The target was a bacterial acylphosphatase, a small enzyme that hydrolyses acyl phosphates. The site addressed by the binder, a nanobody, comprised a helical surface and an adjoining loop.

Target sequence: MKAIRLTISGRVQNVGYRRWFENQANKLGVKGYVKNLDTGDVEALVIGEETTLNILIEHGYIGPLRAEVQNIQQKEIVQFIEYTDFKMLR

Starting nanobody: EVQLVESGGGLVQPGGSLTLSCAASGFTIDDSALAWYRQAPGKKRELVAFIKSETIANYMDSVKGRFTISRDNAKNSVYLQMNSLRAEDTAVYYCAAFDEDGNPRSWGQGTLVTVSS

Predicted structure:
């Protein structure tokens, strides 16, 4: 199990990206959250098997049609975090 | 009714080129994102390239500079130009289409590309 914090930049707010990301994460069994940042970026915490997380991150560049992802910055998190589901946050 | 049909796969030597085509029917591609995926034997399907408009396209790192995705809305088709092919590019290549919300519309049945001496 691995935990990664993603910072997703580009045209990613108000284009349905968080809802799309939540759906993808749930289909893959990934735990954590996705939320908008005041900077205009989207932040996600993704917890799961490394290969599954790599798949989710790869798809994260696509997103819904109106999204335009420029970059997904990754930071591995080594602290214990317990999540039972994946949720879109306000 | 909604269908994607890939073609253009085949056997090619390393360093060679192929053009894959994907024809859509039952919907127009104008409002879709289109992608090429590939699946090598014993591996999970992986994203190769996607295109959202004539100016918005992205590629996996290992194919950047070698592959070009393009679309022709008038022919309702998407293409993958593959140059400088390598043995590791051997796979079944699948076309996929996604609606405005990012949900899959359809997947093709795949076209086999074999890169071998």
């Amino acid at each position: 199990m691995k935990a990664i914090r993603l910072t997703i930049s580009g045209r990613v707010q108000n284009v349905g990206y968080r809802r799309w990301f939540e759906n993808q994460a749930n289909k893959l069994g990934v735990k954590g959250y996705v939320k908008n940042l005041d900077t205009g970026d989207v932040e996600a915490l993704v917890i799961g098997e490394e290969t599954t997380l790599n798949i989710l991150i790869e798809h994260g560049y696509i997103g819904p049609l109106r999204a335009e992802v420029q970059n997904i910055q990754q930071k591995e998190i080594v602290q214990f975090i317990e999540y039972t589901d994946f949720k879109m946050l306000r | 009714e909604v269908q994607l049909v890939e073609s253009g796969g085949g056997l090619v030597q390393p360093g060679g080129s192929l053009t894959l085509s994907c024809a859509a029917s039952g919907f127009t591609i104008d409002d879709s994102a289109l992608a090429w995926y590939r699946q090598a034997p014993g591996k999970k399907r992986e994203l190769v390239a996607f295109i959202k408009s004539e100016t918005i396209a992205n590629y996996m790192d290992s194919v950047k500079g070698r592959f070009t995705i393009s679309r022709d809305n008038a022919k309702n088709s998407v293409y993958l130009q593959m140059n400088s092919l390598r043995a590791e590019d051997t796979a079944v290549y699948y076309c996929a289409a996604f609606d405005e919300d990012g949900n899959p519309r359809s997947w093709g049945q795949g076209t086999l590309v074999t890169v071998s001496s």

Nanobody residues are numbered sequentially, without an antibody numbering scheme, and all substitutions were in the nanobody. Every structure and effect described here was computed, and none was verified by measurement.

## Mutant 1: I56F

Ile56, in CDR2, rested against the target's Glu68. Under I56F, predicted binding was better, and the mutant became the running best. The ring reached the target's Gln70 as well as Glu68, and this broader contact probably helped. Elsewhere, nanobody Asn58 gained hydrogen bonds to the target backbone and Met60 met target Tyr61, while nanobody Tyr37 and Gly102 lost contacts.

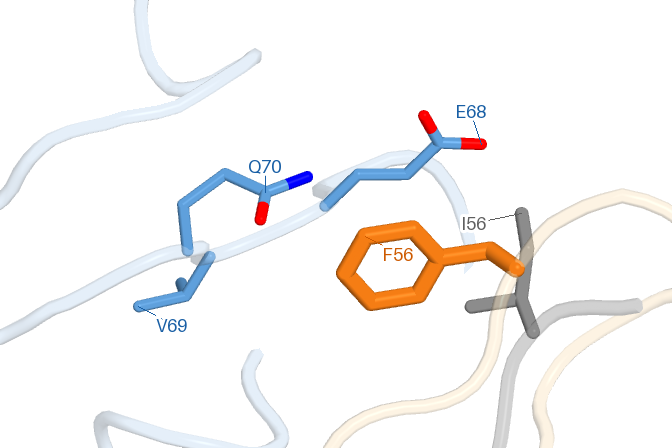
I56F beside target Glu68, Val69 and Gln70, with the old side chain gray, the new one orange and target residues blue. The close-ups each come from a single predicted structure, whose polar contacts are dashed; the text follows the consensus of the predictions, so the two can differ.

## Mutant 2: F56L

Phe56 spanned the target's Glu68 and Gln70. Its replacement by leucine tended to worsen modelled binding, so phenylalanine stayed. Leu56 reached only Glu68, the pose shifted, and framework Leu47 lost its hold on target Glu58. The smaller side chain apparently could not sustain this arrangement.

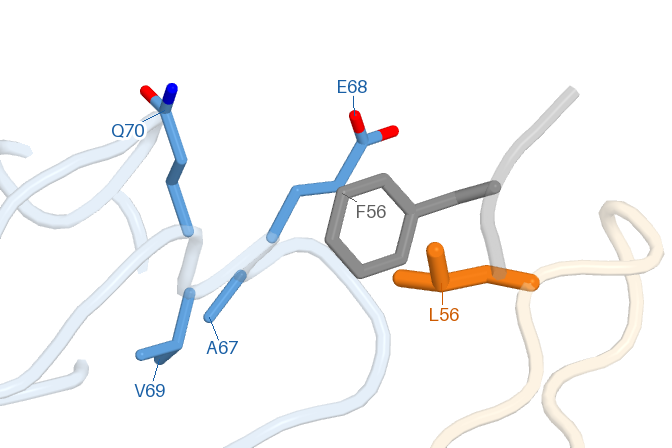
F56L beside target Ala67, Glu68, Val69 and Gln70.

## Mutant 3: D101E

Asp101, in CDR3, hydrogen-bonded through its backbone to the target's Trp20. Relative to the running best, D101E made the predicted interaction neither stronger nor weaker, and was not kept. The bond persisted, as might be expected when only the side chain was lengthened.

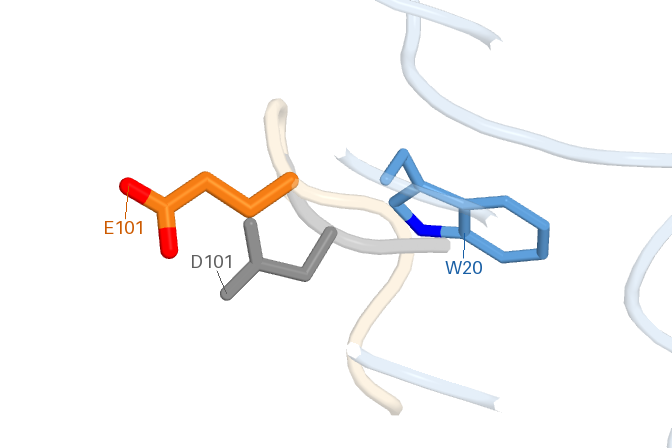
D101E beside target Trp20.

## Mutant 4: K52M, F56R and N58F

In CDR2, Lys52 hydrogen-bonded to the target backbone at Ile62, Pro64 and Ala67, and Asn58 did so at Val69 and Gln70. Phe56 lay against target Glu68 and Gln70. The verdict on the three substitutions was far poorer predicted binding, and they were discarded. No reliable pose emerged. Methionine cannot replace lysine's hydrogen bonds to backbone carbonyls, a plausible cause that could not be separated from the other changes.

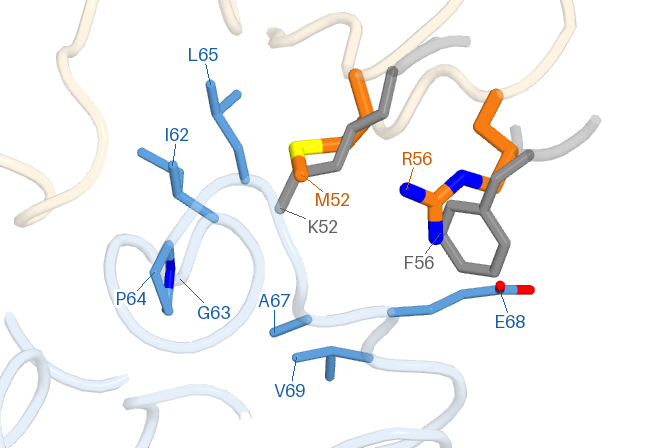
K52M and F56R beside target residues including Ile62, Pro64, Ala67 and Glu68.

## Mutant 5: E100R

Glu100, in CDR3, shared a backbone-to-backbone hydrogen bond with the target's Leu65. Under E100R, computed binding improved, and the substitution was carried forward. Arginine kept the bond and also packed against Leu65, perhaps because its longer aliphatic stem suited the leucine.

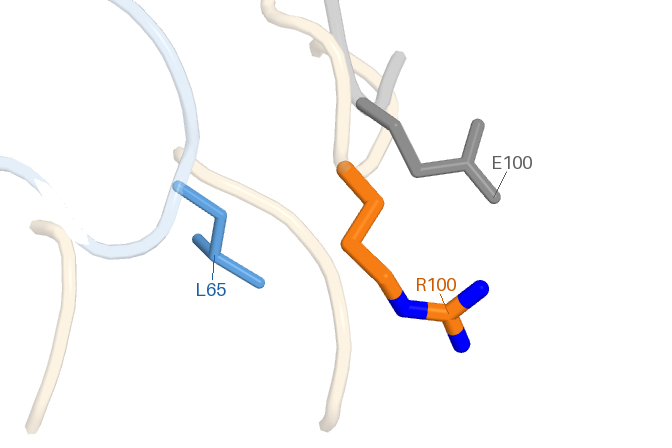
E100R beside target Leu65.

## Mutant 6: S32Y, T55G and N103H

Ser32 in CDR1 grazed target Leu65, Thr55 in CDR2 had no stable contact, and Asn103 in CDR3 brushed target Gln24 and Lys27. Together, the substitutions tended to worsen predicted binding and were dropped. Tyr32 and Gly55 found no lasting partner, and His103 only skimmed target Lys27 and His59. Nanobody Arg100 lost its hold on target Leu65, and framework Leu47 parted from target Ile62. The harm thus seemed indirect, with no single substitution identifiable as its source.

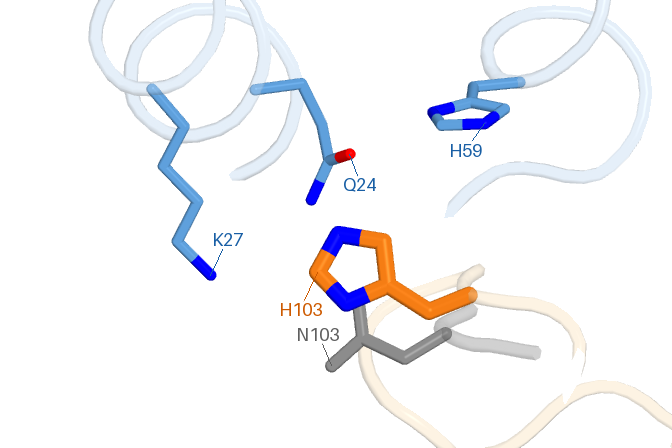
N103H beside target Gln24, Lys27 and His59, with the old binder laid onto the new pose.

## Mutant 7: A33I, N58R and P104I

Ala33 in CDR1 scarcely reached target Ile62 and Leu65, Asn58 bonded to the target backbone at Val69 and Gln70, and Pro104 in CDR3 had no regular partner. Relative to the running best, the trio made the modelled interaction stronger, and all were retained.

Ile33 nestled against the target's Ile62, Pro64 and Leu65. Arg58 gave up the backbone bonds, and Ile104 remained unengaged. Nanobody Tyr37 and Gly102 now hydrogen-bonded to target His59 and Trp20, respectively, while Phe56 lost target Gln70. Filling the nonpolar patch with isoleucine was a likely benefit, although A33I was never tried alone.

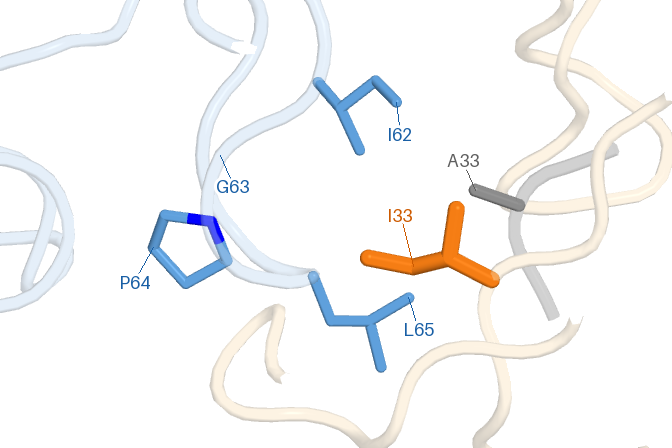
A33I beside target Ile62, Gly63, Pro64 and Leu65.

## Mutant 8: G102P

The backbone of Gly102, in CDR3, hydrogen-bonded to target Trp20. The upshot of G102P was far poorer predicted binding, and glycine stayed. Proline lay against Trp20 without that bond, and the bonds from nanobody Tyr37 and Arg100 also vanished. The loop probably needed glycine's small size or conformational freedom.

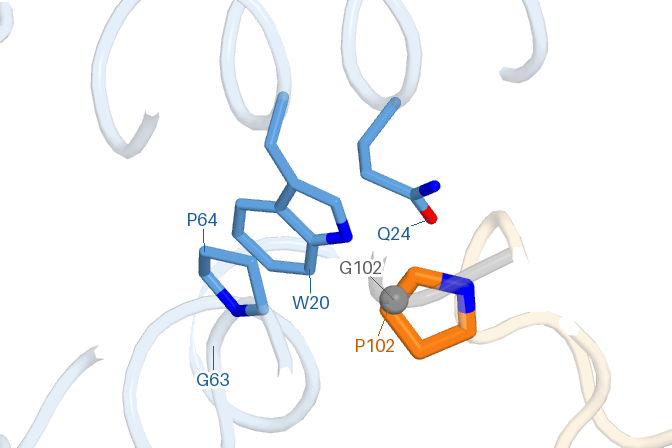
G102P beside target Trp20, Gln24, Gly63 and Pro64.

## Mutant 9: F56Y

Phe56 now leaned on target Glu68 alone. Under F56Y, predicted binding was essentially unaffected, and the running best stood. Tyrosine kept that contact and added a hydrogen bond to the backbone of target Val69, which may merely have repaid the cost of displacing water.

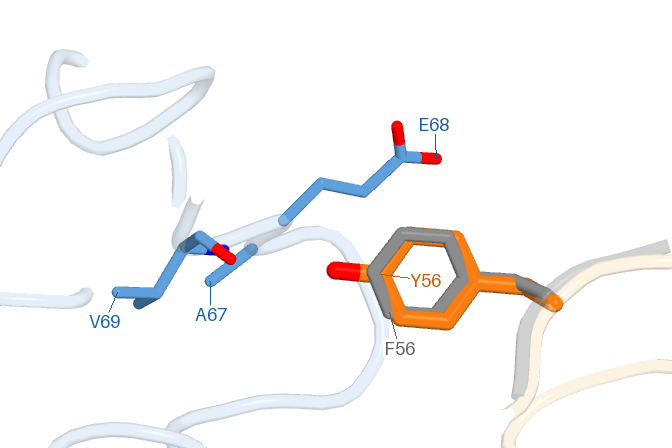
F56Y beside target Ala67, Glu68 and Val69.

## Mutant 10: I33L, K52V and R100I

Ile33, Lys52 and Arg100 all touched target Leu65, and the latter two hydrogen-bonded to the target backbone. Replacing them together worsened expected binding greatly, and the mutant was set aside. With no trustworthy pose, new contacts could not be assigned. Valine could not supply lysine's bonds, but either accompanying substitution might also have contributed.

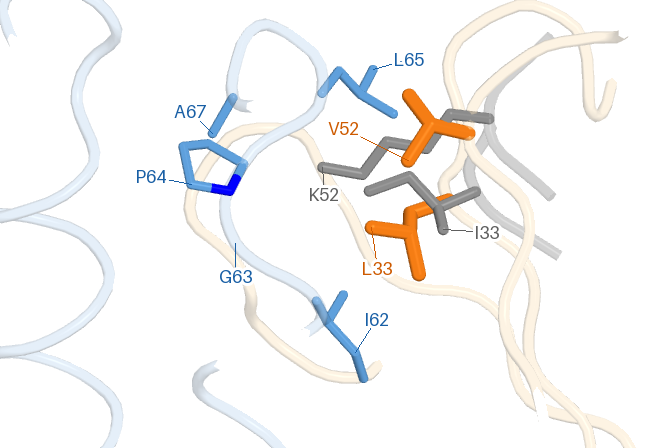
I33L and K52V beside target Ile62, Gly63, Pro64, Leu65 and Ala67.

## Mutant 11: F50M

Phe50, in CDR2, sat against target Tyr61 and Ile62. Relative to the running best, F50M left the computed interaction about as strong, and was not adopted. Methionine retained only Ile62, and nanobody Tyr37 lost target His59. Nanobody Arg58 settled against target Tyr61, possibly compensating.

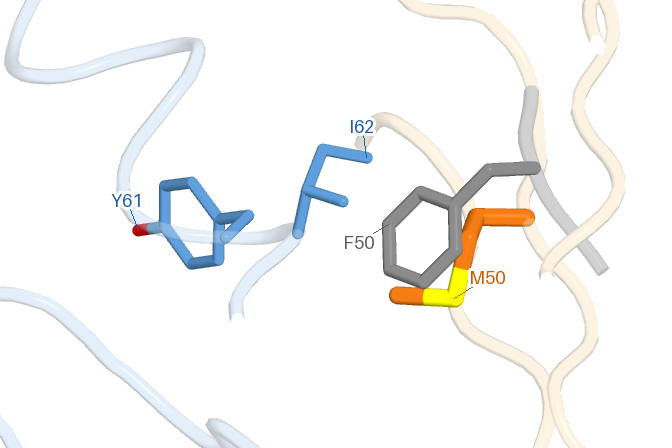
F50M beside target Tyr61 and Ile62.

## Mutant 12: D31G, A57S and D101E

Asp31 in CDR1 brushed target Leu65, Ala57 in CDR2 lacked a stable contact, and Asp101 now only grazed target Trp20 and Pro64. The net result was little change in predicted binding, and none of the substitutions was kept. The new residues were equally peripheral, which probably explained the tolerance.

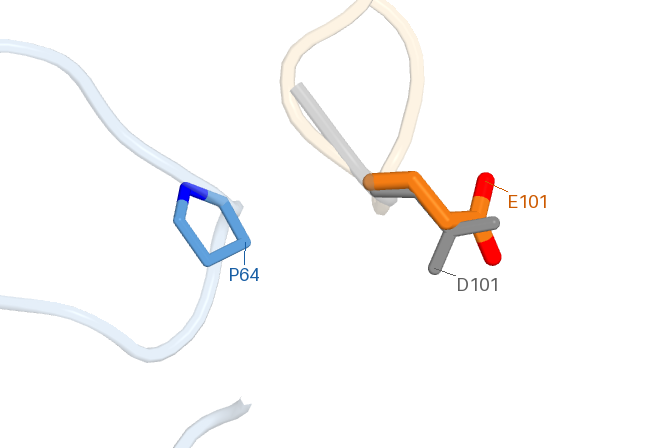
D101E beside target Pro64.

## Mutant 13: I33L

Ile33 fitted against target Ile62, Pro64 and Leu65. Under I33L, modelled binding was far worse, so isoleucine remained. Leucine held only Ile62, and nanobody Arg100 lost both its bond and its packing with target Leu65. Since the two side chains are isomers, the patch appeared to select for shape as well as hydrophobicity. This substitution alone might also have accounted for the outcome of mutant 10.

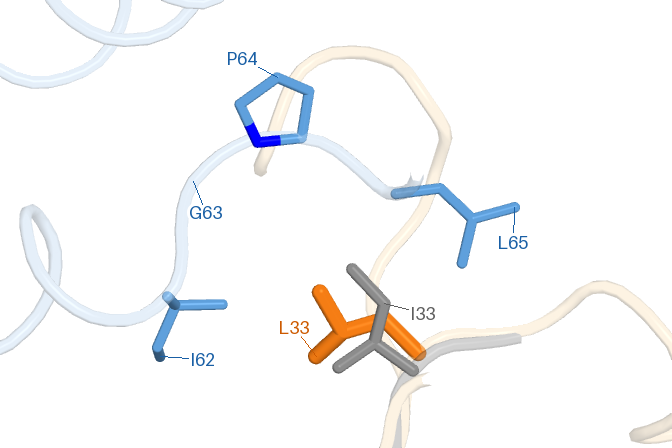
I33L beside target Ile62, Gly63, Pro64 and Leu65.

## Mutant 14: D31G, R100E and D101E

Arg100 held target Leu65 by backbone and packing contacts, Asp31 grazed the same residue, and Asp101 brushed target Trp20 and Pro64. The combined substitutions tended to leave predicted binding alone and were not carried forward. Gly31 and Glu101 stayed marginal, while Glu100 both bonded to and packed against target Leu65. Glutamate had lacked that packing just before mutant 5, suggesting that arginine's earlier advantage lay in contact more than charge, though the accompanying substitutions blurred the comparison.

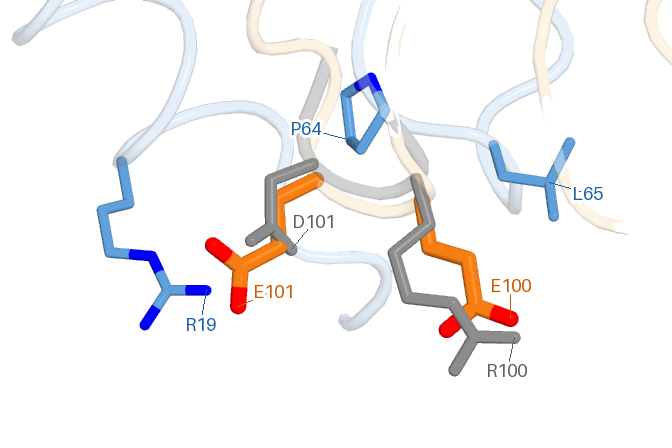
R100E and D101E beside target Arg19, Pro64 and Leu65.

## Mutant 15: G102Y

Gly102 still bonded through its backbone to target Trp20. Relative to the running best, G102Y made the predicted interaction much weaker, and was rejected. Tyrosine touched the target's Trp20, His59 and Ile62, but glycine's bond was gone, and nanobody Tyr37 and Ile33 lost target His59 and Pro64, respectively. Despite new hydrogen bonds from its CDR3 neighbours, the bulky ring seemed to crowd out more valuable contacts.

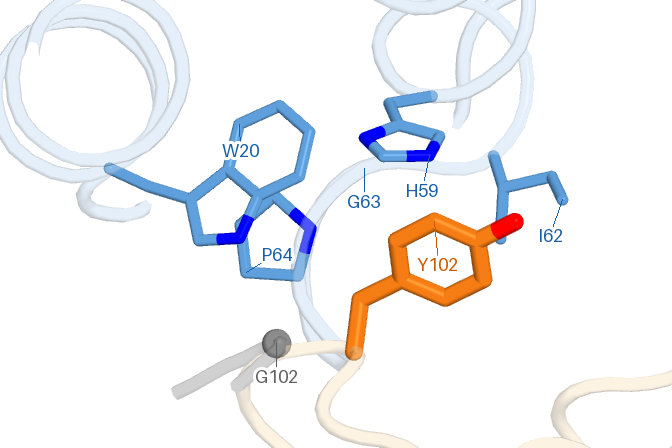
G102Y beside target Trp20, His59, Ile62, Gly63 and Pro64.

## Mutant 16: D101F

Asp101 made only glancing contact with target Trp20 and Pro64. On balance, D101F left computed binding unaffected, and aspartate stayed. Phenylalanine engaged those residues no more closely, suggesting that neither charge nor bulk mattered much here.

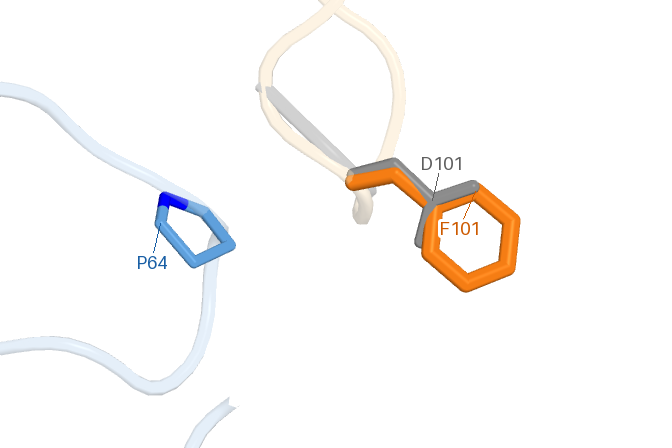
D101F beside target Pro64.

## Mutant 17: F56L

Phe56 rested on target Glu68. Under F56L, predicted binding was about the same, and the running best was unchanged. Leucine preserved the Glu68 contact. The same substitution had been harmful in mutant 2, perhaps because the ring then also had a contact with target Gln70 to lose.

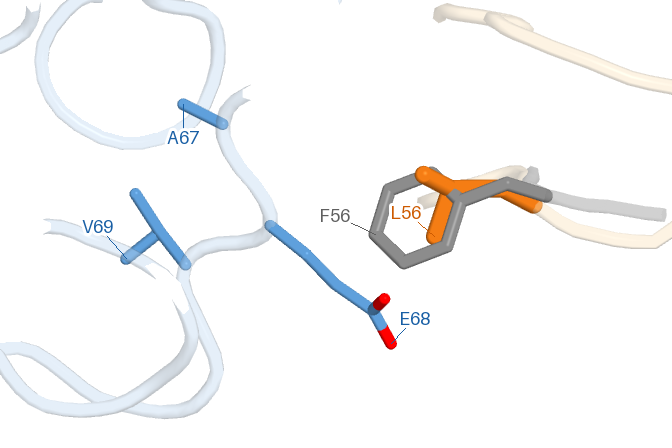
F56L beside target Ala67, Glu68 and Val69.

## The final design

The best design overall was mutant 7, carrying A33I, I56F, N58R, E100R and P104I. Its predicted binding was far better than that of the starting nanobody, and its interface was modelled with moderate confidence.

Final sequence: EVQLVESGGGLVQPGGSLTLSCAASGFTIDDSILAWYRQAPGKKRELVAFIKSETFARYMDSVKGRFTISRDNAKNSVYLQMNSLRAEDTAVYYCAAFDRDGNIRSWGQGTLVTVSS

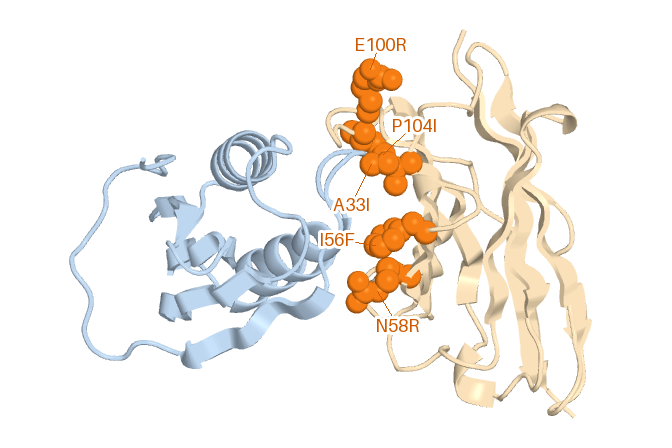
The final complex, with the target pale blue, the binder pale orange and side chains that differ from the start as orange spheres.

The predictions favored a binder that gripped the target from Ile62 to Ala67 through both nonpolar fit and backbone hydrogen bonds. On the nanobody, this meant isoleucine at 33, a donor such as lysine at 52 (never varied alone), and a residue at 100 able to pack against target Leu65 while bonding to its backbone. Nanobody Leu47, Phe50 and Phe98 surrounded target Ile62, with methionine tolerated at 50. Framework Tyr37 engaged target His59, and glycine at 102 bonded to target Trp20.

At nanobody position 56, the predictions favored an aromatic ring against target Glu68, although leucine sufficed in the final setting, and positions 31, 57 and 101 accepted the changes tried. They disfavored leucine at 33, proline or tyrosine at 102, and combinations that removed Lys52 or pulled residue 100 away from the target's Leu65.